Target, the copper chaperone PCu(A)C from Thalassotalea euphylliae: MKLFVQLITAVTLFTASFHSVAKSAEIVVEDAYVREVIPGNSVTSAYMTITNQGGQAIKLVAAKSDDIPLIEIHEHTMHDGMMKMGQVAFVEIDANAQVKLQPMGLHLMMFDLEQPLAAGQQIAVTLVFDNNTSLDVNLPVRSIKTMKKQAKHHHH

Starting design, an 88-residue minibinder: DEEEELEELMEEMREVAKFNKEKIIKFLEKNKPGDTKELKTKSGATVEVKKISDDTASLKLTKGDKELKFEVDRGAIYLLDDILDALQ

A model of the two together, with the target as the first chain:
């Protein structure tokens, strides 16, 4: 009787849903999305949280997609009072640590888009790591208007 | 407040990149490393575009005694307005 009650409780807690979650044995991706691209624009960005549950550091070295001709890892850094915006070779994720790819900081840049990306679409991206593993992630496209409103509310 | 001032300077830089995209692209394509071009914002801030190399440029926004400086590499140089718009 106690085991059955504990099992029901565990199942109930486990039904929490995570949008845009992808997982390999030791790598979890959460909160992933791509910015909407309106007609006339050919560049966008993607964001996510990457958690390394493994005992060794890993490096994200590339991202690929059949829908996106060119994906680069970029970073916004401060160096001698100057912001540098540019490509980096990798993102290092320490053992049992996480890294956020976010609008200010590390992120994915997506170039040479031939088609608009509308809110609600799903974009398949393959993340490539330095240990020759890869992880497939489905990224929902999010509206530009929602992102702008959130930034404005935070400012006020 | 420094954070609030930075966000205002970022918004002015986004406006310059948005409304001057073709001028900036033509300048970087037709000129040599070391060459500069000056742009103005609606608020009277000055933006200096400098070609650093065939693959790198800098943008420096100056408003009064405050400045915001960007260095943009090859992956970003020709899509600057879209990239700044993507980085909120």

The site had two parts. Binder strand 4 paired through backbone hydrogen bonds with the target strand carrying Met82, Met83, Lys84 and Met85. Binder helix 2 lay against a largely hydrophobic surface including target Val43, Met109 and Phe111, with target Arg35 nearby. All structures and binding outcomes described here were computed predictions, not measurements.

## Candidate 1: E4R, D73G

Binder Glu4 had no persistent target contact, whereas Asp73 touched target Gly86 and hydrogen-bonded to the backbone of Met85 and Gln87. The pair E4R and D73G was predicted to be damaging relative to the starting design. No reliable complex emerged, possibly because glycine loosened the end of the paired strand.

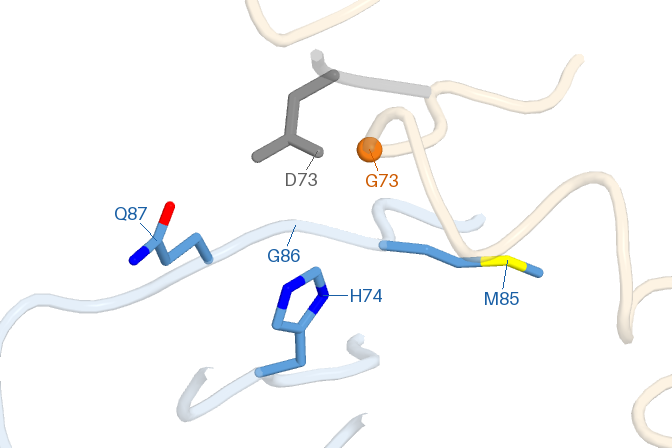
D73G beside target His74, Met85, Gly86 and Gln87, with the old side chain gray, the new residue orange and the target blue. In every panel, a dashed line is a polar contact in that particular model; some don't hold up in repeat predictions, and the text doesn't count them.

## Candidate 2: E4D, A86I

E4D changed the same noncontacting position, and A86I replaced an alanine that grazed target Arg35, Ser45 and Tyr47. The calculation disfavored this candidate. Its placement was uncertain, and branched isoleucine may have been too bulky for the end of helix 2.

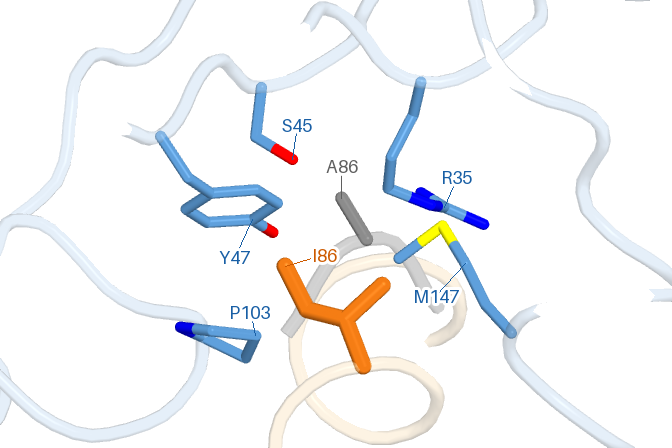
A86I overlaid on the earlier pose, near target Arg35, Ser45, Tyr47 and Pro103.

## Candidate 3: E71L, V72W

E71L replaced a strand-pairing glutamate that formed a salt bridge with target Lys84, while V72W enlarged a valine lightly touching target Met85. A weaker binder was expected, and the starting design remained the current lead. No dependable contacts could be assigned; lost charge pairing or crowding by tryptophan could have been responsible.

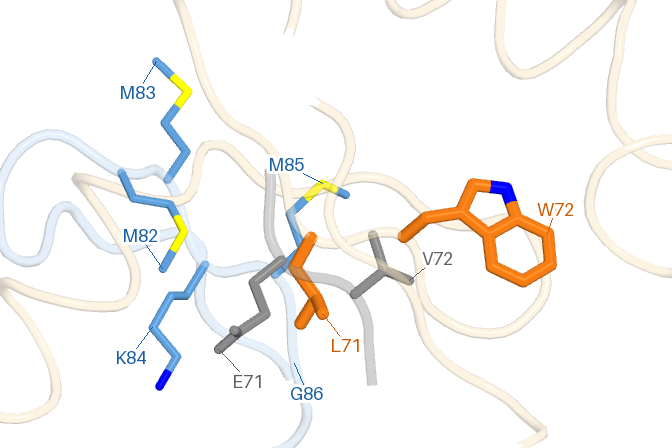
E71L and V72W overlaid on the earlier pose, along target Met82 to Gly86.

## Candidate 4: L79G, L87V

L79G removed a side chain resting on target Val43 and Phe111, and L87V shortened one contacting target His107. The calculation strongly favored the pair, and this candidate became the current lead.

The binder shifted, leaving Gly79 only skimming the target and Val87 against target Pro103. Binder Tyr78 gained contact with target Phe111, while binder Asp82 reached target Thr44 and formed a salt bridge with Arg35. Smaller side chains probably let the helix settle differently, although neither mutation was tested alone.

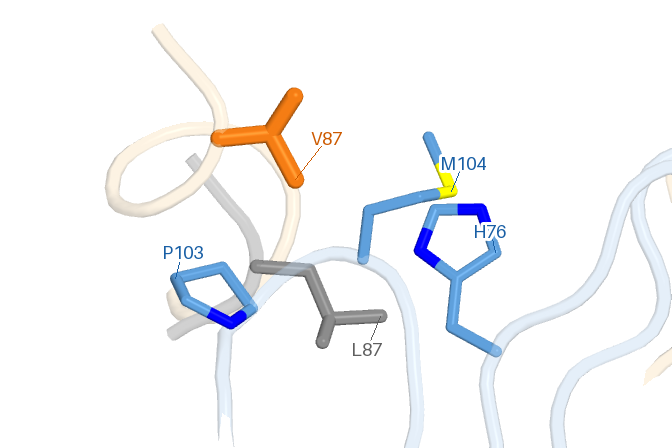
L87V near target His76, Pro103 and Met104, with the old binder overlaid on the new pose.

## Candidate 5: A86Y, V87L

A86Y and V87L enlarged two residues that touched target Pro103, with Ala86 also meeting target Arg35. By the model, binding was much less likely than for the current lead. No convincing arrangement was found, suggesting limited room around the binder's C-terminus.

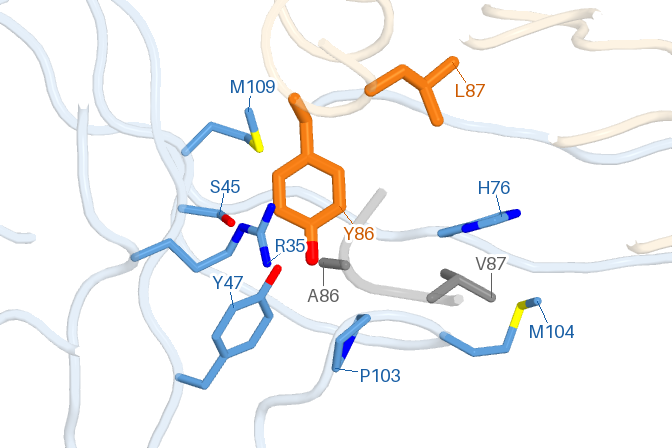
A86Y and V87L overlaid on the earlier pose, near target Arg35, Pro103 and Met104.

## Candidate 6: E71D, V72A

E71D shortened the glutamate lying against target Met82 and Lys84, and V72A trimmed the valine on target Met85. Together they were predicted to be severely damaging. The interface was unresolved despite the retained charge, so side-chain reach may have mattered, as may the lower strand propensity of both replacements.

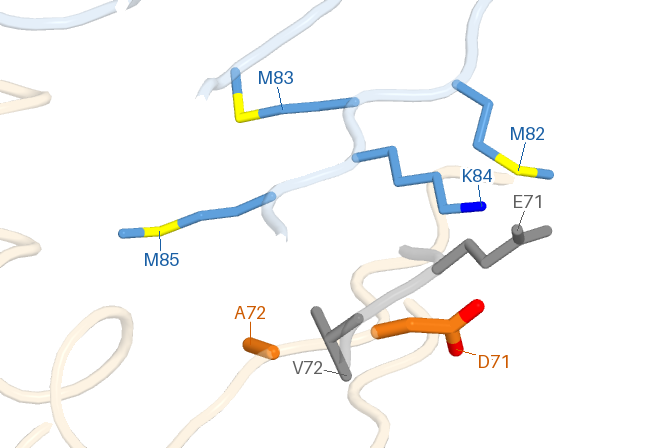
E71D and V72A beside target Met82, Met83, Lys84 and Met85.

## Candidate 7: K69L, G75W

K69L replaced a lysine that lay on target Met82 and paired with the Met83 backbone; G75W replaced a glycine marginally contacting target His74 and Phe111. This candidate was strongly disfavored by the calculation. It could not be placed reliably, perhaps because tryptophan obstructed helix 2 or leucine substituted poorly for the long, flexible lysine.

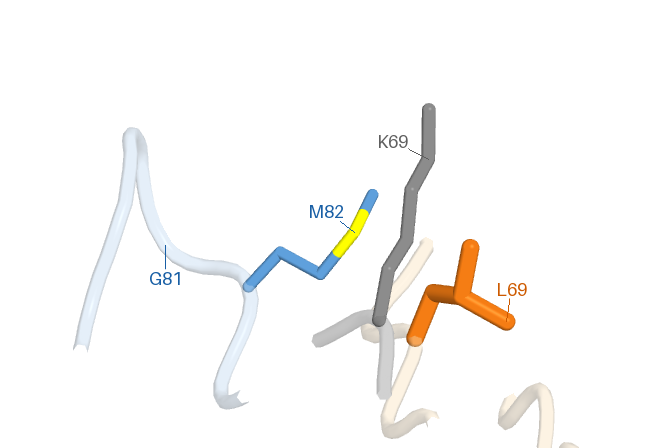
K69L beside target Gly81 and Met82.

## Candidate 8: K69V, V87F

K69V again changed the lysine on target Met82, while V87F replaced the valine on target Pro103. The result was expected to be a much weaker binder. No trustworthy geometry emerged, consistent with crowding at binder position 87, though losing Lys69 could equally have contributed.

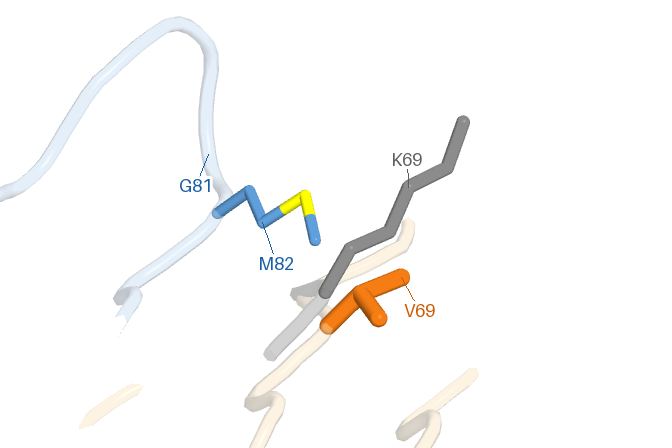
K69V beside target Gly81 and Met82.

## Candidate 9: Y78F, A86G

Y78F removed the hydroxyl from the tyrosine on target Phe111, and A86G removed the methyl group against target Arg35 and Pro103. These mutations were predicted to be highly damaging. The binding mode became uncertain; glycine may have cost both packing and helix stability.

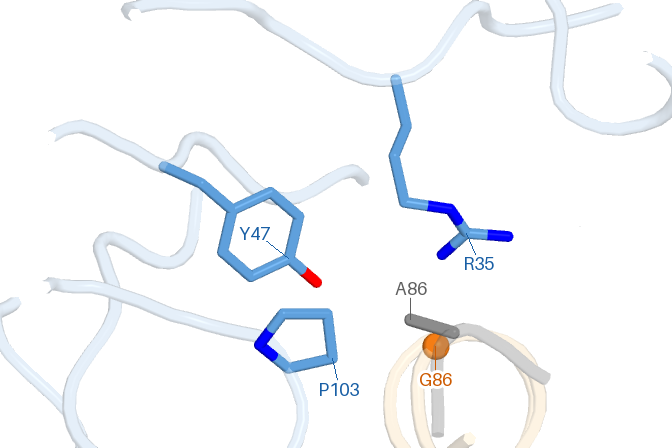
A86G near target Arg35, Tyr47 and Pro103.

## Candidate 10: L68K, K69N

L68K and K69N altered strand residues resting on target Met83 and Met82, respectively. The model rated this candidate far less likely to bind. It gave no credible complex, plausibly because a new charge and a short polar side chain suited the nonpolar methionines poorly.

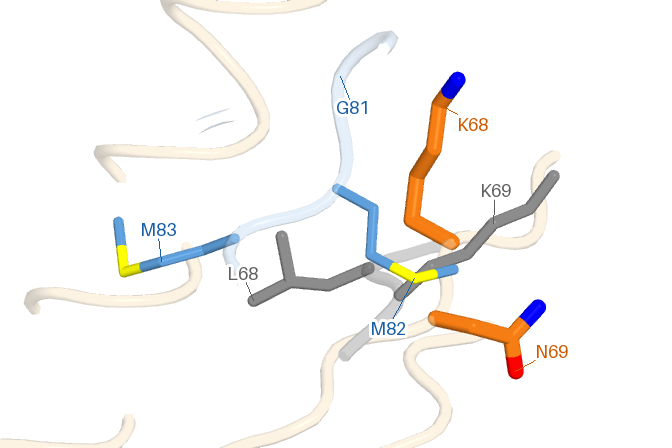
L68K and K69N beside target Gly81, Met82 and Met83.

## Candidate 11: D73L, L84V

D73L replaced the aspartate hydrogen-bonded to the backbone of target Met85 and Gln87, and L84V shortened a leucine touching target Met85. The calculation heavily disfavored the combination. New contacts were indeterminate, but leucine cannot make side-chain hydrogen bonds and valine is a poorer helix former, so either could have mattered.

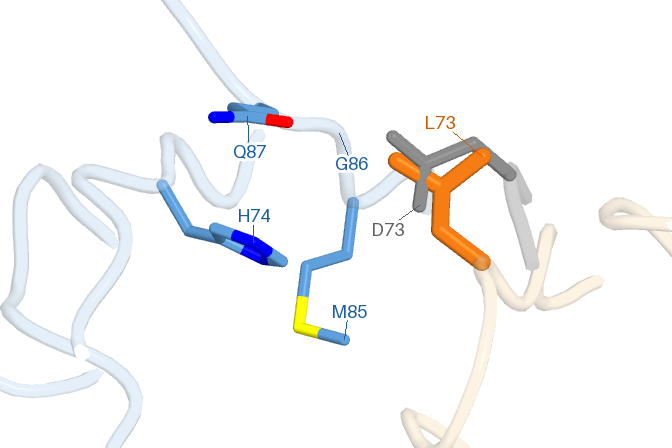
D73L near target His74, Met85, Gly86 and Gln87.

## Candidate 12: D82V, I83T

D82V replaced the aspartate that bridged to target Arg35, touched Thr44 and hydrogen-bonded to Ser45. I83T replaced an isoleucine against target His107 and Met109. The pair was predicted to be advantageous and was carried forward.

The binder moved again, placing Val82 against target Val43, Thr44, Ser45 and Met109, and Thr83 against target Met85. Binder Ala86 exchanged its contacts with target Arg35 and Pro103 for a backbone hydrogen bond to Met104. Binder Val87 reached target Met83 and Met104, while binder Leu80 left target Met85. New packing may have outweighed the lost polar bonds, but the two mutations were not separated.

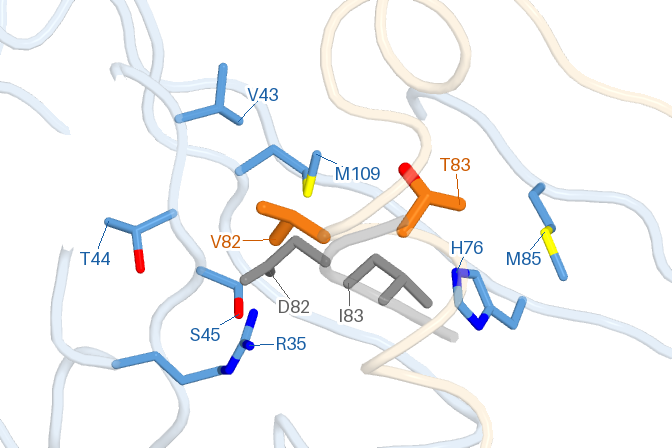
D82V and I83T among target Arg35, Val43, Thr44, Ser45, Met85 and Met109.

## Candidate 13: G79L, V82D

G79L and V82D restored two starting residues, where Gly79 had brushed target Val43, Met109 and Phe111 and Val82 had covered the patch around target Thr44. Much weaker binding was expected than for the current lead. No settled pose resulted; added bulk and charge may have been incompatible with the repositioned helix.

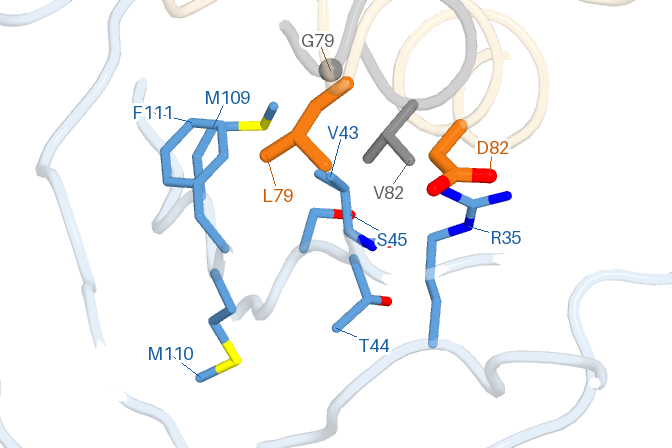
G79L and V82D overlaid on the earlier pose, near target Val43, Thr44, Met109 and Phe111.

## Candidate 14: K69R, F70N, A76V, D85E

K69R, F70N and A76V changed residues contacting the target's methionines: Lys69 on Met82, Phe70 on Met83 and Met85, and Ala76 on Met85. D85E lengthened the aspartate salt-bridged to target Arg35. The set was predicted to be severely damaging. The complex was poorly defined, with loss of the aromatic ring one plausible cause among several.

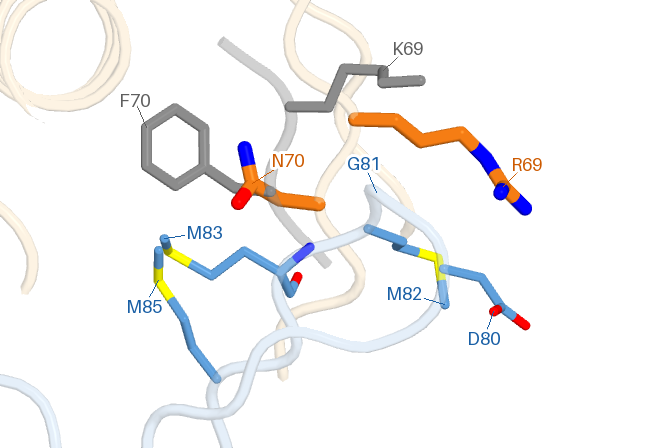
K69R and F70N beside target Met82, Met83 and Met85.

## Candidate 15: L6M, E7L

L6M and E7L altered helix 1 residues that had no lasting contact with the target. They were predicted to be tolerated, with essentially no change, and were not retained. Neither replacement engaged the target, which probably explained the neutral result.

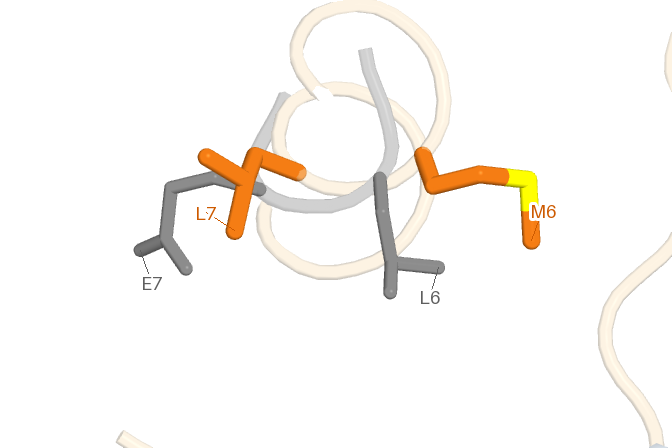
L6M and E7L, with no target residue close enough to draw.

## Candidate 16: D1S, I25L, V72P, Y78K

D1S and I25L lay outside the interface, V72P replaced the valine on target Met85, and Y78K replaced a tyrosine by then only grazing target Val43 and Phe111. The calculation favored this candidate, which became the current lead.

Binder Pro72 kept the contact with target Met85 and Lys78 lay against target Phe111, while Ser1 and Leu25 remained uninvolved. Binder Glu71 regained its salt bridge with target Lys84, and Leu80 returned to target Met85. Binder Thr83 moved from target Met85 to Met109, as Val82 released target Val43 and Met109. Proline may have stiffened the strand, and lysine's methylene groups can pack against a ring, but no single mutation could be credited.

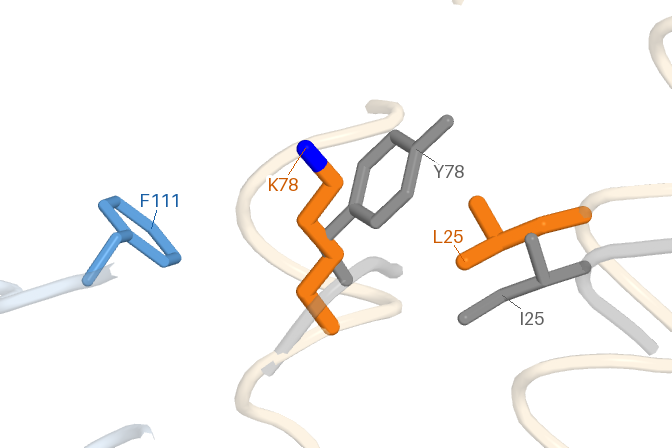
Y78K and I25L, shown with target Phe111.

## Candidate 17: F70N, A76R, A86P, V87A

F70N and A76R replaced residues on target Met85, with Phe70 also touching target Met83. A86P changed an alanine again contacting target Arg35 and Pro103, and V87A trimmed the valine on target Met104. Binding was far less likely, by the model. No reliable interface remained; polar groups beside the methionines or proline within the helix could each have disrupted it.

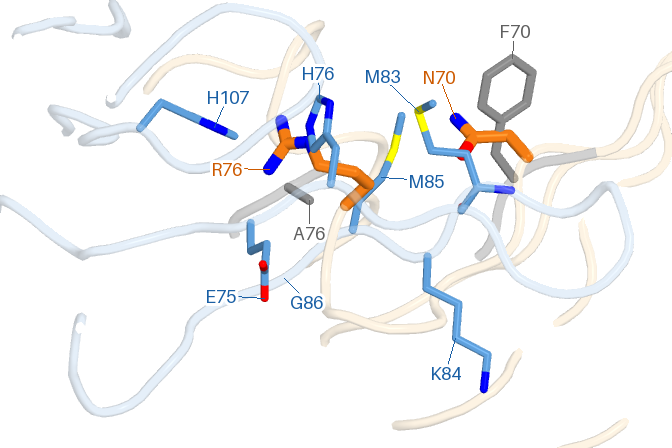
F70N and A76R overlaid on the earlier pose, near target His76, Met83 and Met85.

## Final design and target preferences

Candidate 16 was the best design overall and was expected to be a much stronger binder than the starting design, with a confidently predicted interface. It carried D1S, I25L, V72P, Y78K, L79G, D82V, I83T and L87V.

Final sequence: SEEEELEELMEEMREVAKFNKEKILKFLEKNKPGDTKELKTKSGATVEVKKISDDTASLKLTKGDKELKFEPDRGAIKGLDVTLDAVQ

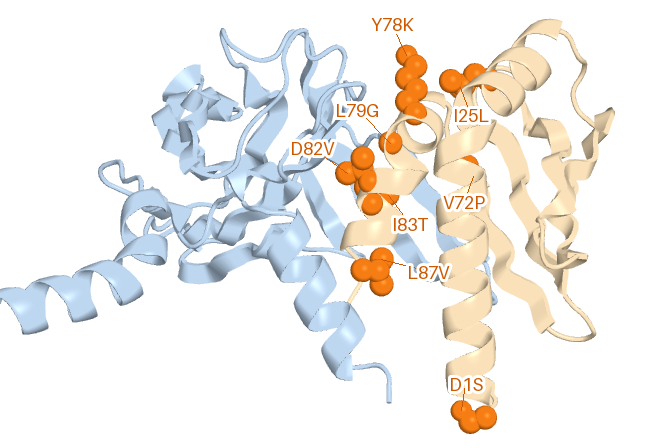
The final complex, with the target pale blue, the binder pale orange and side chains differing from the start as orange spheres.

The predictions favored a binder whose residues 69 to 73 paired with the backbone of target Met83 and Met85. The preferred side chains were a long Lys69 along target Met82, an aromatic Phe70 over target Met83 and Met85, an acidic Glu71 reaching target Lys84, and a hydrogen-bonding Asp73 beside target Gln87. Nonpolar binder residues Pro72, Ala76 and Leu80 further covered target Met85.

Along helix 2 and its tail, the predictions favored compact residues: Gly79, Val82 on target Thr44, Thr83 on target His76 and Met109, Ala86 on target Arg35 and Pro103, and Val87 on target Met104. Binder Lys78 covered target Phe111, and Asp85 paired with target Arg35. Candidates that placed short polar residues against the methionines, added bulk at binder positions 75, 76, 79, 86 or 87, or put glycine or proline at 86 were disfavored. Because mutations always came in groups, these single-position preferences remained inferences.